Designing a minibinder for ClpS

The target is the ATP-dependent Clp protease adapter protein ClpS from Planctomycetota.

Target sequence: MLESDAWADEFTQRTSDRTATLDRAEPSPRKQPRYHVVLWDDDEHTFDYVIRMMRSLFGYSDERANQLADDVDRAGRAVCLTTSREHAELKRDQIHAFGRDTLVTSCLGSMSSTIEPSE

Starting binder sequence: QRSGPSGYSEEFVEAEAELNRQYDRREAELAALGEDSPEGVARLRAAIFRRFLELMEEDRRAQQ

Folding the sequences together gives this model.
Amino acid sequence: MLESDAWADEFTQRTSDRTATLDRAEPSPRKQPRYHVVLWDDDEHTFDYVIRMMRSLFGYSDERANQLADDVDRAGRAVCLTTSREHAELKRDQIHAFGRDTLVTSCLGSMSSTIEPSE
Amino acid sequence: QRSGPSGYSEEFVEAEAELNRQYDRREAELAALGEDSPEGVARLRAAIFRRFLELMEEDRRAQQ
Repeated sequence: MLESDAWADEFTQRTSDRTATLDRAEPSPRKQPRYHVVLWDDDEHTFDYVIRMMRSLFGYSDERANQLADDVDRAGRAVCLTTSREHAELKRDQIHAFGRDTLVTSCLGSMSSTIEPSE
Repeated sequence: QRSGPSGYSEEFVEAEAELNRQYDRREAELAALGEDSPEGVARLRAAIFRRFLELMEEDRRAQQ
């Protein structure tokens, strides 16, 4: 927000100077595999923690975040998002950084997440 | 406000929502320029994640 555009401008400038012309500009092999971002249940995080995480990291509505939290609780896991590999890795890393649930005194860290091919 | 399970503020939630939108915009810009190679997107991912970690630390300090 305040200074976030500054980091983005630096990124864009460096990217634009690359030779993204003939061979790299053709997206013929765009049949990129899709990846699921999977959230795994545990006993260290509250239902509300999962809801807030889904809303914060994925921008989901209350209804969708509640549904995902319920899915994780009932099935032991749920797919939060299906996307490109690099984007899935970002979301997995964000989940792993989201932190412990301060309402659970035994909680030592974040929930577990993995990515897996959708095919 | 900070009563969420993680203790993160509404300000953090809104900032992360904006960061998600920035990721989408920048990824689309890379694709439009033909620069959405794995390396190009990995640089975007790293920049976004670094900013995300900064937001989390700022929020944690603000709630001490």

All structures and binding effects described here are computed predictions, not experimental measurements.

1. What does D36T+F52V do to the starting binder, whose Asp36 forms a salt bridge with target Arg30 and whose Phe52 rests against target Leu57 and Gln94? The candidate ranks far worse and cannot be placed reliably on the target. Losing the charge, shrinking the hydrophobic side chain, or both could be responsible. The starting design remains the current lead.

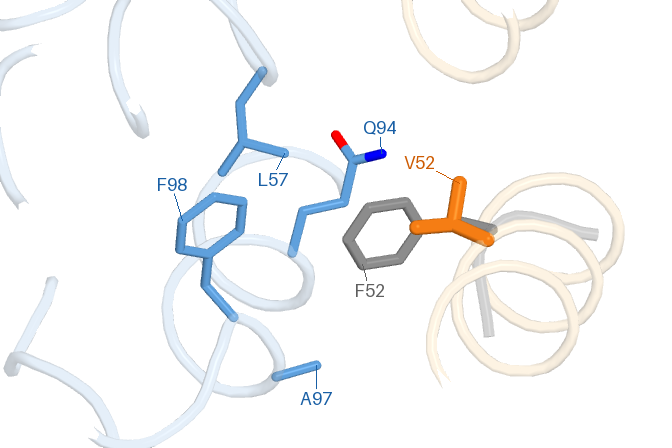
F52V is overlaid on the earlier pose near target Leu57, Gln94 and Phe98, with the old side chain gray, the new one orange and target residues blue. Here and below, any dashes link polar atoms that lie close in one sampled model; the text follows the consensus of the predictions, so the two can differ.

2. Binder Asn20, in the first helix, hydrogen-bonds to target Lys91 and the backbone of Leu57, so how does N20D fare? Predicted affinity increases, and this becomes the current lead. In a shifted pose, Asp20 forms a salt bridge with Lys91 and both touches and hydrogen-bonds to target His87. A carboxylate probably suits the positive lysine better than a neutral amide does.

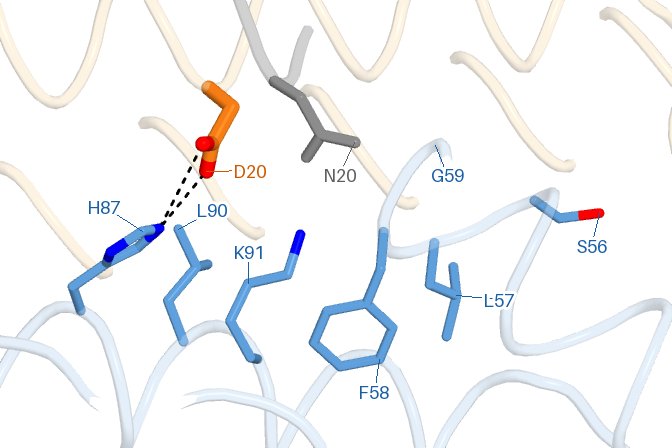
N20D is shown with target Leu57, His87 and Lys91.

3. What follows from I48R, at a second-helix isoleucine that lies against target Trp7 and Leu90? This candidate scores far below the current lead, with no dependable binding pose. A long, charged side chain is probably a poor match for these hydrophobic neighbors.

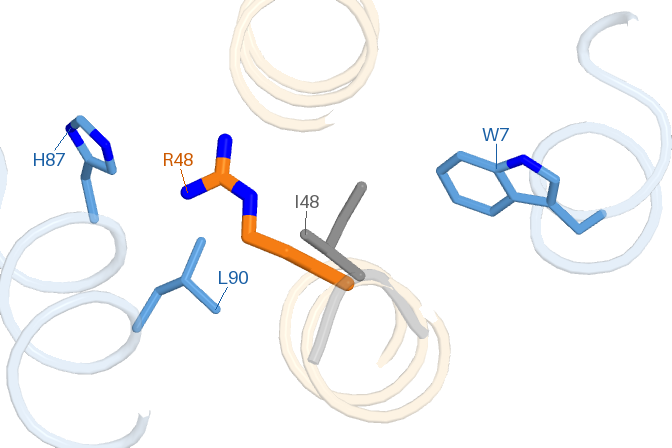
I48R is overlaid on the earlier pose near target Trp7, His87 and Leu90.

4. How does A47Y+F49S compare, given that binder Ala47 grazes target Trp7 while binder Phe49 spans target Leu90, Asp93, Gln94 and Ala97? It ranks far worse, and its placement is uncertain. Serine is unlikely to cover the surface that a phenyl ring does, though the added bulk of tyrosine may also contribute.

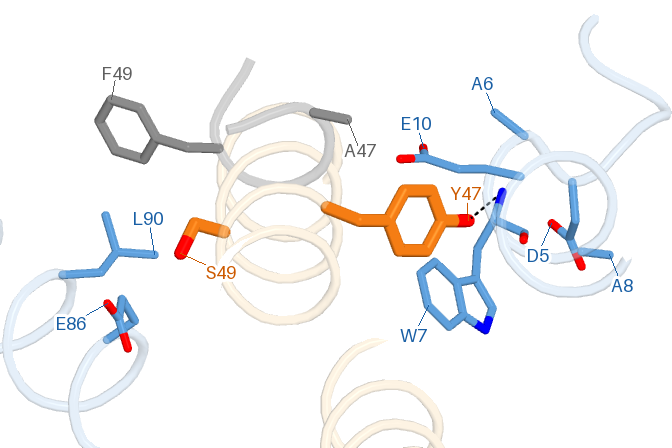
A47Y+F49S is shown with target residues including Trp7, Glu86 and Leu90.

5. Binder Val13 brushes target Arg55 and Ser56, and binder Arg51 just reaches target Trp7, so what comes of V13W+R51K? The pair is predicted to impair binding. The pose shifts and Trp13 settles against Ser56, while Lys51 stays in marginal contact with Trp7. These contacts do not explain the decline or show which substitution causes it.

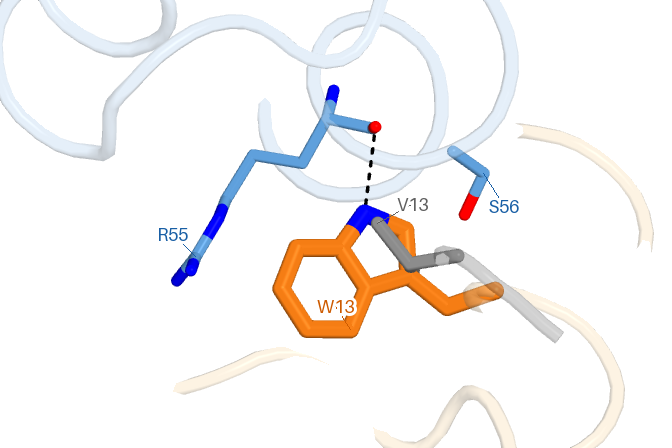
V13W is shown beside target Arg55 and Ser56.

6. What happens when F49L puts leucine in place of the ring covering target Leu90, Asp93, Gln94 and Ala97? Predicted affinity decreases. In a shifted pose, binder Leu49 keeps Asp93 and Gln94 but loses Leu90 and Ala97. Leucine is hydrophobic too, but it seems too small to span these two turns of the target helix.

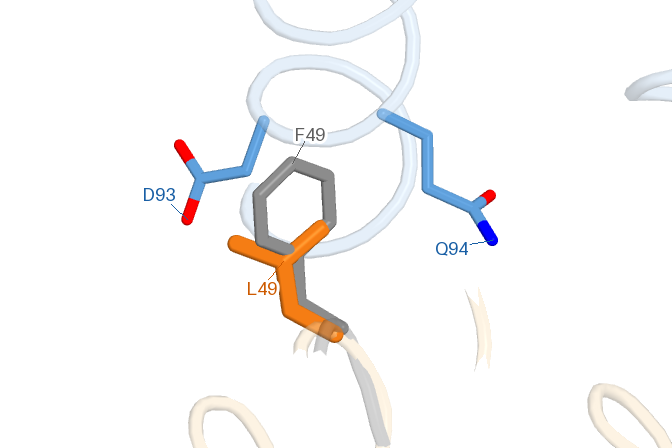
F49L is shown near target Asp93 and Gln94, with the old binder overlaid on the new pose.

7. Binder Arg45 lies along target Glu89 and Leu90 and forms a salt bridge with the glutamate, so where does R45N rank? It ranks worse than the current lead. Asn45 still touches Leu90 and hydrogen-bonds to the backbone of target Glu86, but the salt bridge is gone. The pose also shifts, and binder Asp20 loses its hydrogen bond to target His87. Arginine's charge and reach probably both matter.

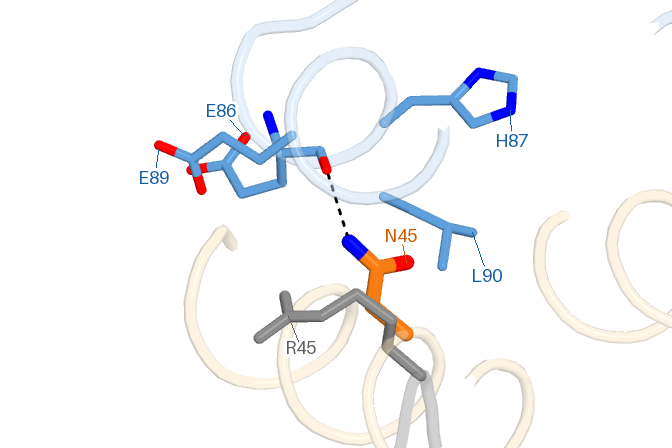
R45N is shown with target Glu86, Glu89 and Leu90.

8. What is the effect of D24E, which lengthens a binder side chain that only skims target His87? It is predicted to stabilize the complex and joins N20D in the current lead. The pose adjusts, and Glu24 presses against His87 and hydrogen-bonds to it. The extra methylene likely brings the same acidic group within reach of the ring.

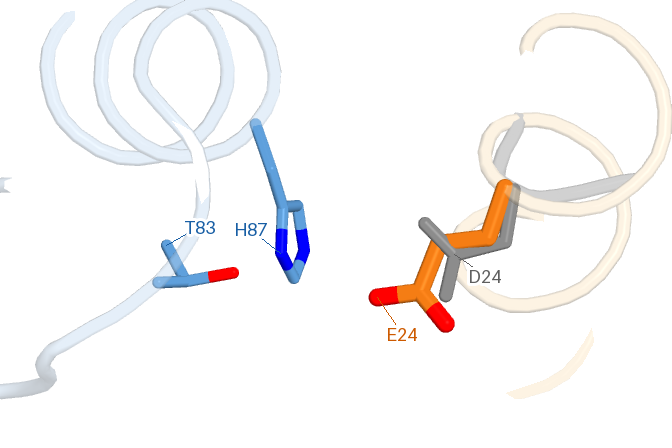
D24E is shown near target Thr83 and His87, with the old binder overlaid on the new pose.

9. How does the binder respond to F52R, which replaces the ring resting on target Leu57 and Gln94? The candidate scores far below the current lead and yields no trustworthy pose. Because the substitution comes alone, it points to Phe52 as important, probably for a nonpolar face that charged arginine cannot match.

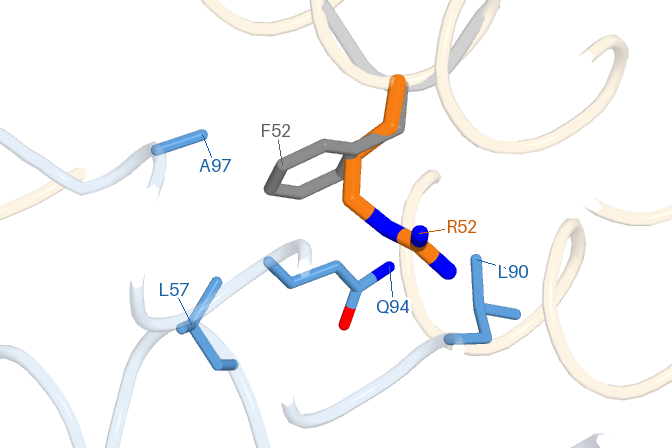
F52R is overlaid on the earlier pose near target Leu57, Leu90, Gln94 and Ala97.

10. Binder Tyr23 sits against target Glu86, His87 and Leu90, so what does exchanging rings with Y23H do? Predicted affinity decreases sharply, and no clear binding arrangement emerges. The smaller, more polar imidazole may be unable to cover this patch as tyrosine does.

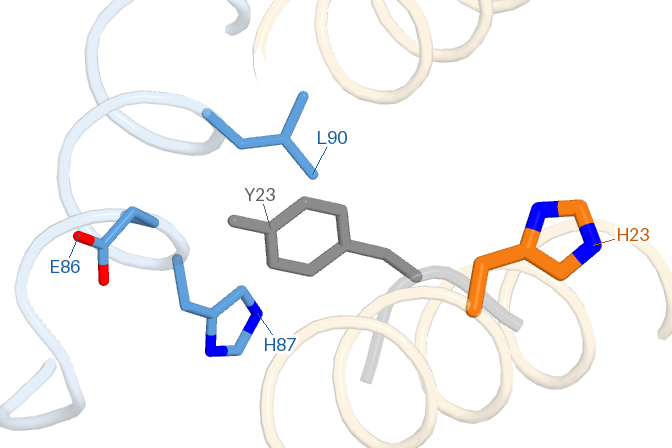
Y23H is overlaid on the earlier pose near target Glu86, His87 and Leu90.

11. What results from Y8F+M56H, which changes two binder residues that both lean on target Phe98? The candidate ranks far better, and both substitutions enter the current lead. His56 keeps the Phe98 contact and adds a hydrogen bond to its backbone, while Phe8 only grazes target Arg52. As the pose shifts, binder Glu16 and the backbone of binder Ala17 gain hydrogen bonds to target Ser56, and Glu16 gives up its salt bridge with target Lys91. The new hydrogen bonds may explain the gain, but neither substitution can be credited alone.

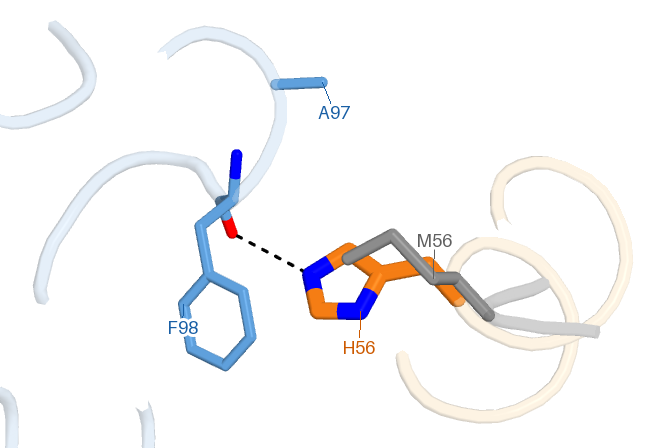
M56H is shown beside target Ala97 and Phe98.

12. Binder Asp20 bonds with target His87 and Lys91, and binder His56 with the backbone of target Phe98, so how does D20H+H56M perform? It is predicted to impair binding severely, and the pose is unresolved. Histidine lacks aspartate's negative charge, and methionine's side chain cannot donate a hydrogen bond. Either loss, or both, could account for the result.

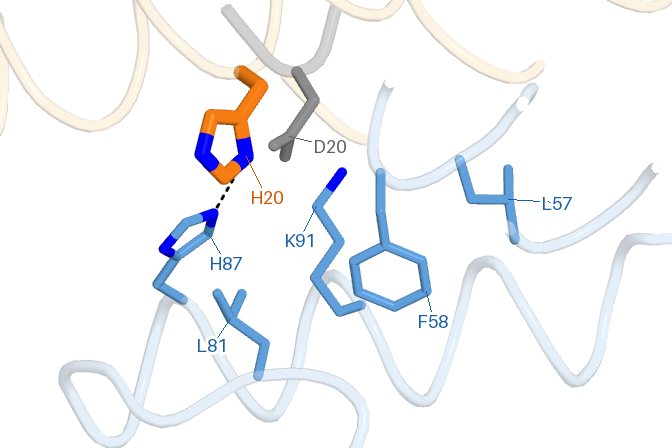
D20H is shown with target residues including Leu57, His87 and Lys91.

13. How does isoleucine, through F49I, compare with the phenylalanine stretching across target Leu90, Asp93, Gln94 and Ala97? It ranks far worse, with no reliable placement on the target. Together with the leucine result, this suggests that the site needs a broad, flat ring. Isoleucine's branching close to the backbone may make it the more awkward of the two replacements.

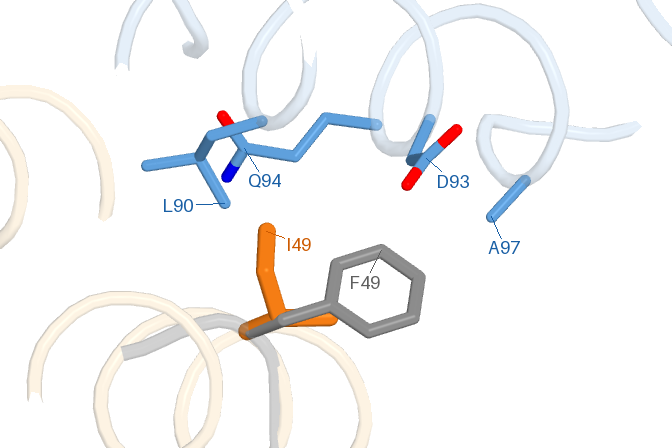
F49I is overlaid on the earlier pose near target Leu90, Asp93, Gln94 and Ala97.

14. Binder Pro5 has no lasting target contact and binder Ile48 touches target Leu90, so what does P5S+I48Y bring? The pair is predicted to destabilize the complex greatly. The binder takes a different pose, with its Ser5 hydrogen-bonded to target Asp62. Its Tyr48 meets target Leu90 and Gln94 and hydrogen-bonds to Lys91 and Gln94. The larger, more polar side chain may not fit the earlier arrangement, though removing proline could also matter.

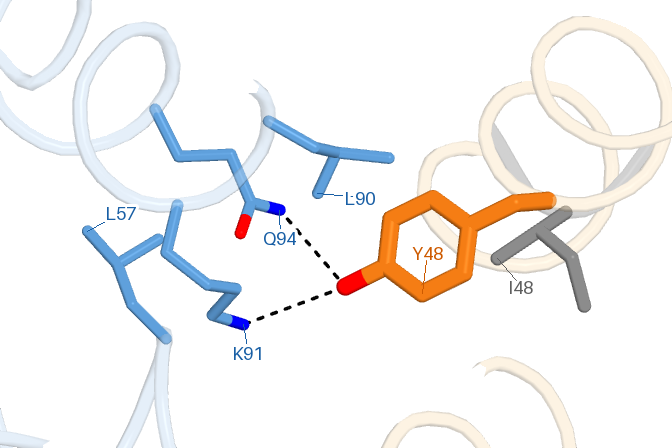
I48Y is shown near target Leu90, Lys91 and Gln94, with the old binder overlaid on the new pose.

15. What about Q1L+Q22E, at two binder glutamines with no consistent partner on the target? The candidate scores below the current lead. Glu22 stays free, while Leu1 nestles against target Phe47, Val50, Ala69 and Asp73 and makes backbone hydrogen bonds. The shifted pose loses hydrogen bonds from binder Glu16 to target Ser56 and from binder Asp20 and Tyr23 to target His87. The new contacts at the tail may come at the expense of the main interface.

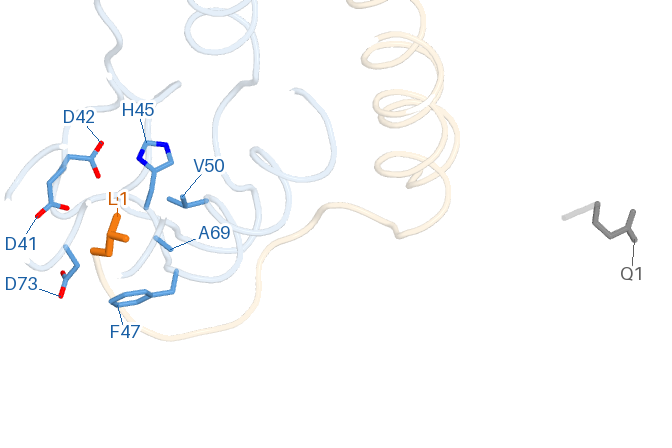
Q1L is shown near target Phe47, Val50, Ala69 and Asp73, with the old binder overlaid on the new pose.

16. Binder Arg25 makes no persistent target contact, so what happens when R25E reverses its charge? Predicted affinity decreases steeply. Glu25 also has no regular partner, yet the pose shifts: binder Glu16 and Ala17 lose their hydrogen bonds to target Ser56, and Glu16 returns to target Lys91. The effect seems indirect, perhaps arising from extra negative charge on an already acidic helix.

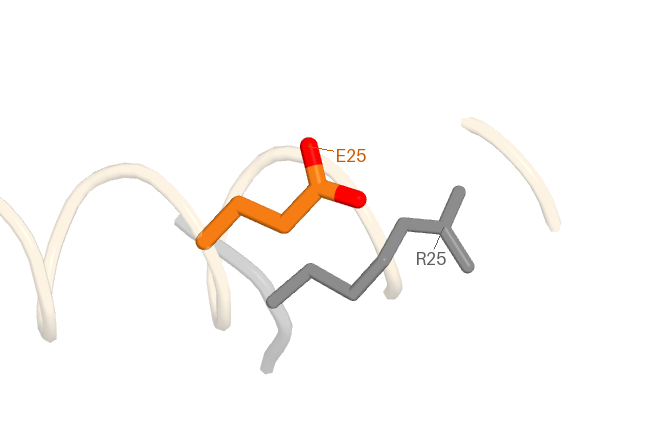
R25E is shown with no target residue close enough to draw.

17. Where does E16L rank, given that binder Glu16 both touches and hydrogen-bonds to target Ser56? It ranks far worse than the current lead. Leu16 still touches Ser56, but its side chain cannot hydrogen-bond, and the shifted pose also loses the backbone bond from binder Ala17 to that serine. Glutamate's polar tip probably helps hold the first helix in position.

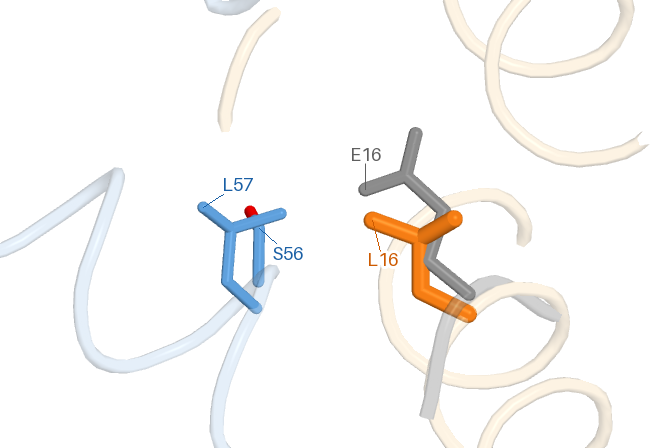
E16L is shown near target Ser56 and Leu57, with the old binder overlaid on the new pose.

18. What does F8M do at a binder position that lightly brushes target Arg52? Predicted affinity is essentially unchanged, and the current lead keeps Phe8. The pose shifts, and Met8 finds no stable contact, suggesting that the ring contributes little here.

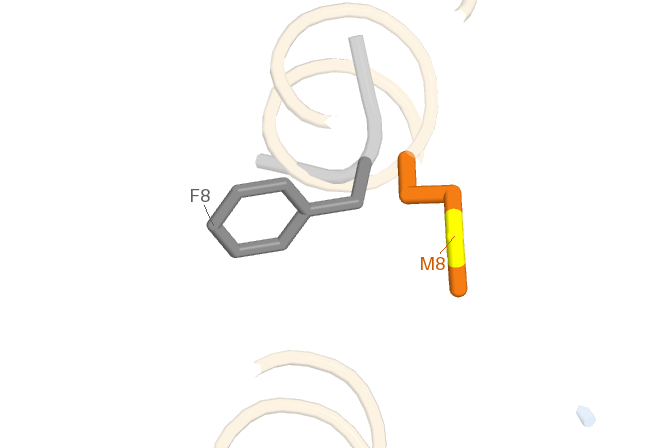
F8M is shown with the old binder overlaid on the new pose and no target residue close enough to draw.

19. Binder Leu53 only just meets target Ala97, so how does L53V fare? It scores far below the current lead. Val53 has no lasting target contact, and the pose shifts. The binder's N-terminal segment gains contacts with target Arg52 and Leu103, while its Asp20 and Glu24 lose interactions with target His87. Valine is shorter and less favorable in helices, so it may disturb the binder's own structure.

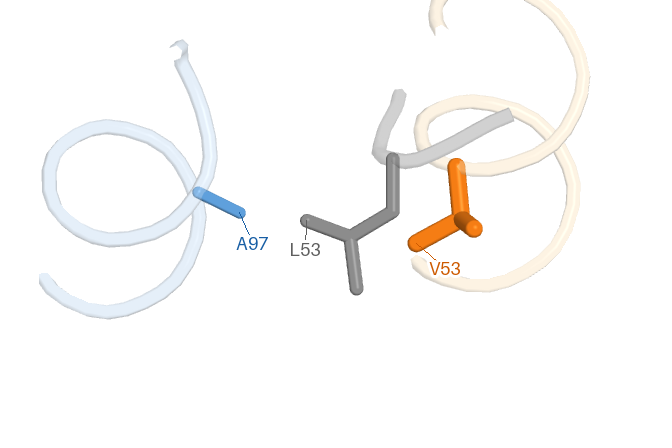
L53V is shown beside target Ala97.

The best design overall is candidate 11, which carries Y8F+N20D+D24E+M56H and ranks far better than the start, with a confidently predicted interface.

Final binder sequence: QRSGPSGFSEEFVEAEAELDRQYERREAELAALGEDSPEGVARLRAAIFRRFLELHEEDRRAQQ

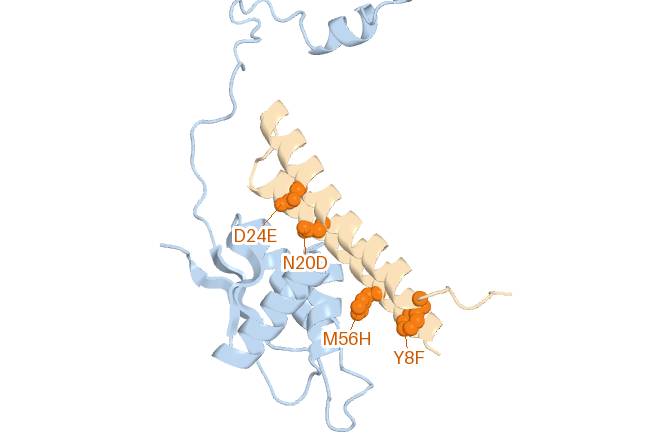
The final complex is shown with the target pale blue, the binder pale orange and the side chains that differ from the start as orange spheres.

The predictions favor a binder that covers the target helix from Glu86 to Phe98 with aromatic and hydrophobic side chains. Binder Tyr23, Phe49 and Phe52 appear to need their large rings, and position 48 does best with compact, nonpolar isoleucine against target Leu90.

Around this core, they favor polar groups of matching charge and length: binder Glu16 at target Ser56, binder Asp20 at target His87 and Lys91, binder Glu24 at target His87, and binder Arg45 at target Glu89. Binder His56, introduced together with Phe8, adds a hydrogen bond to the backbone of target Phe98. Position 8 accepts methionine about as well as phenylalanine.

The predictions disfavor shrinking the core rings, putting arginine at binder position 48 or 52, and removing those polar partners. They also favor keeping binder Arg25 and Leu53, despite their having little or no target contact, and they do not reward extra contacts gained at the cost of the main interface.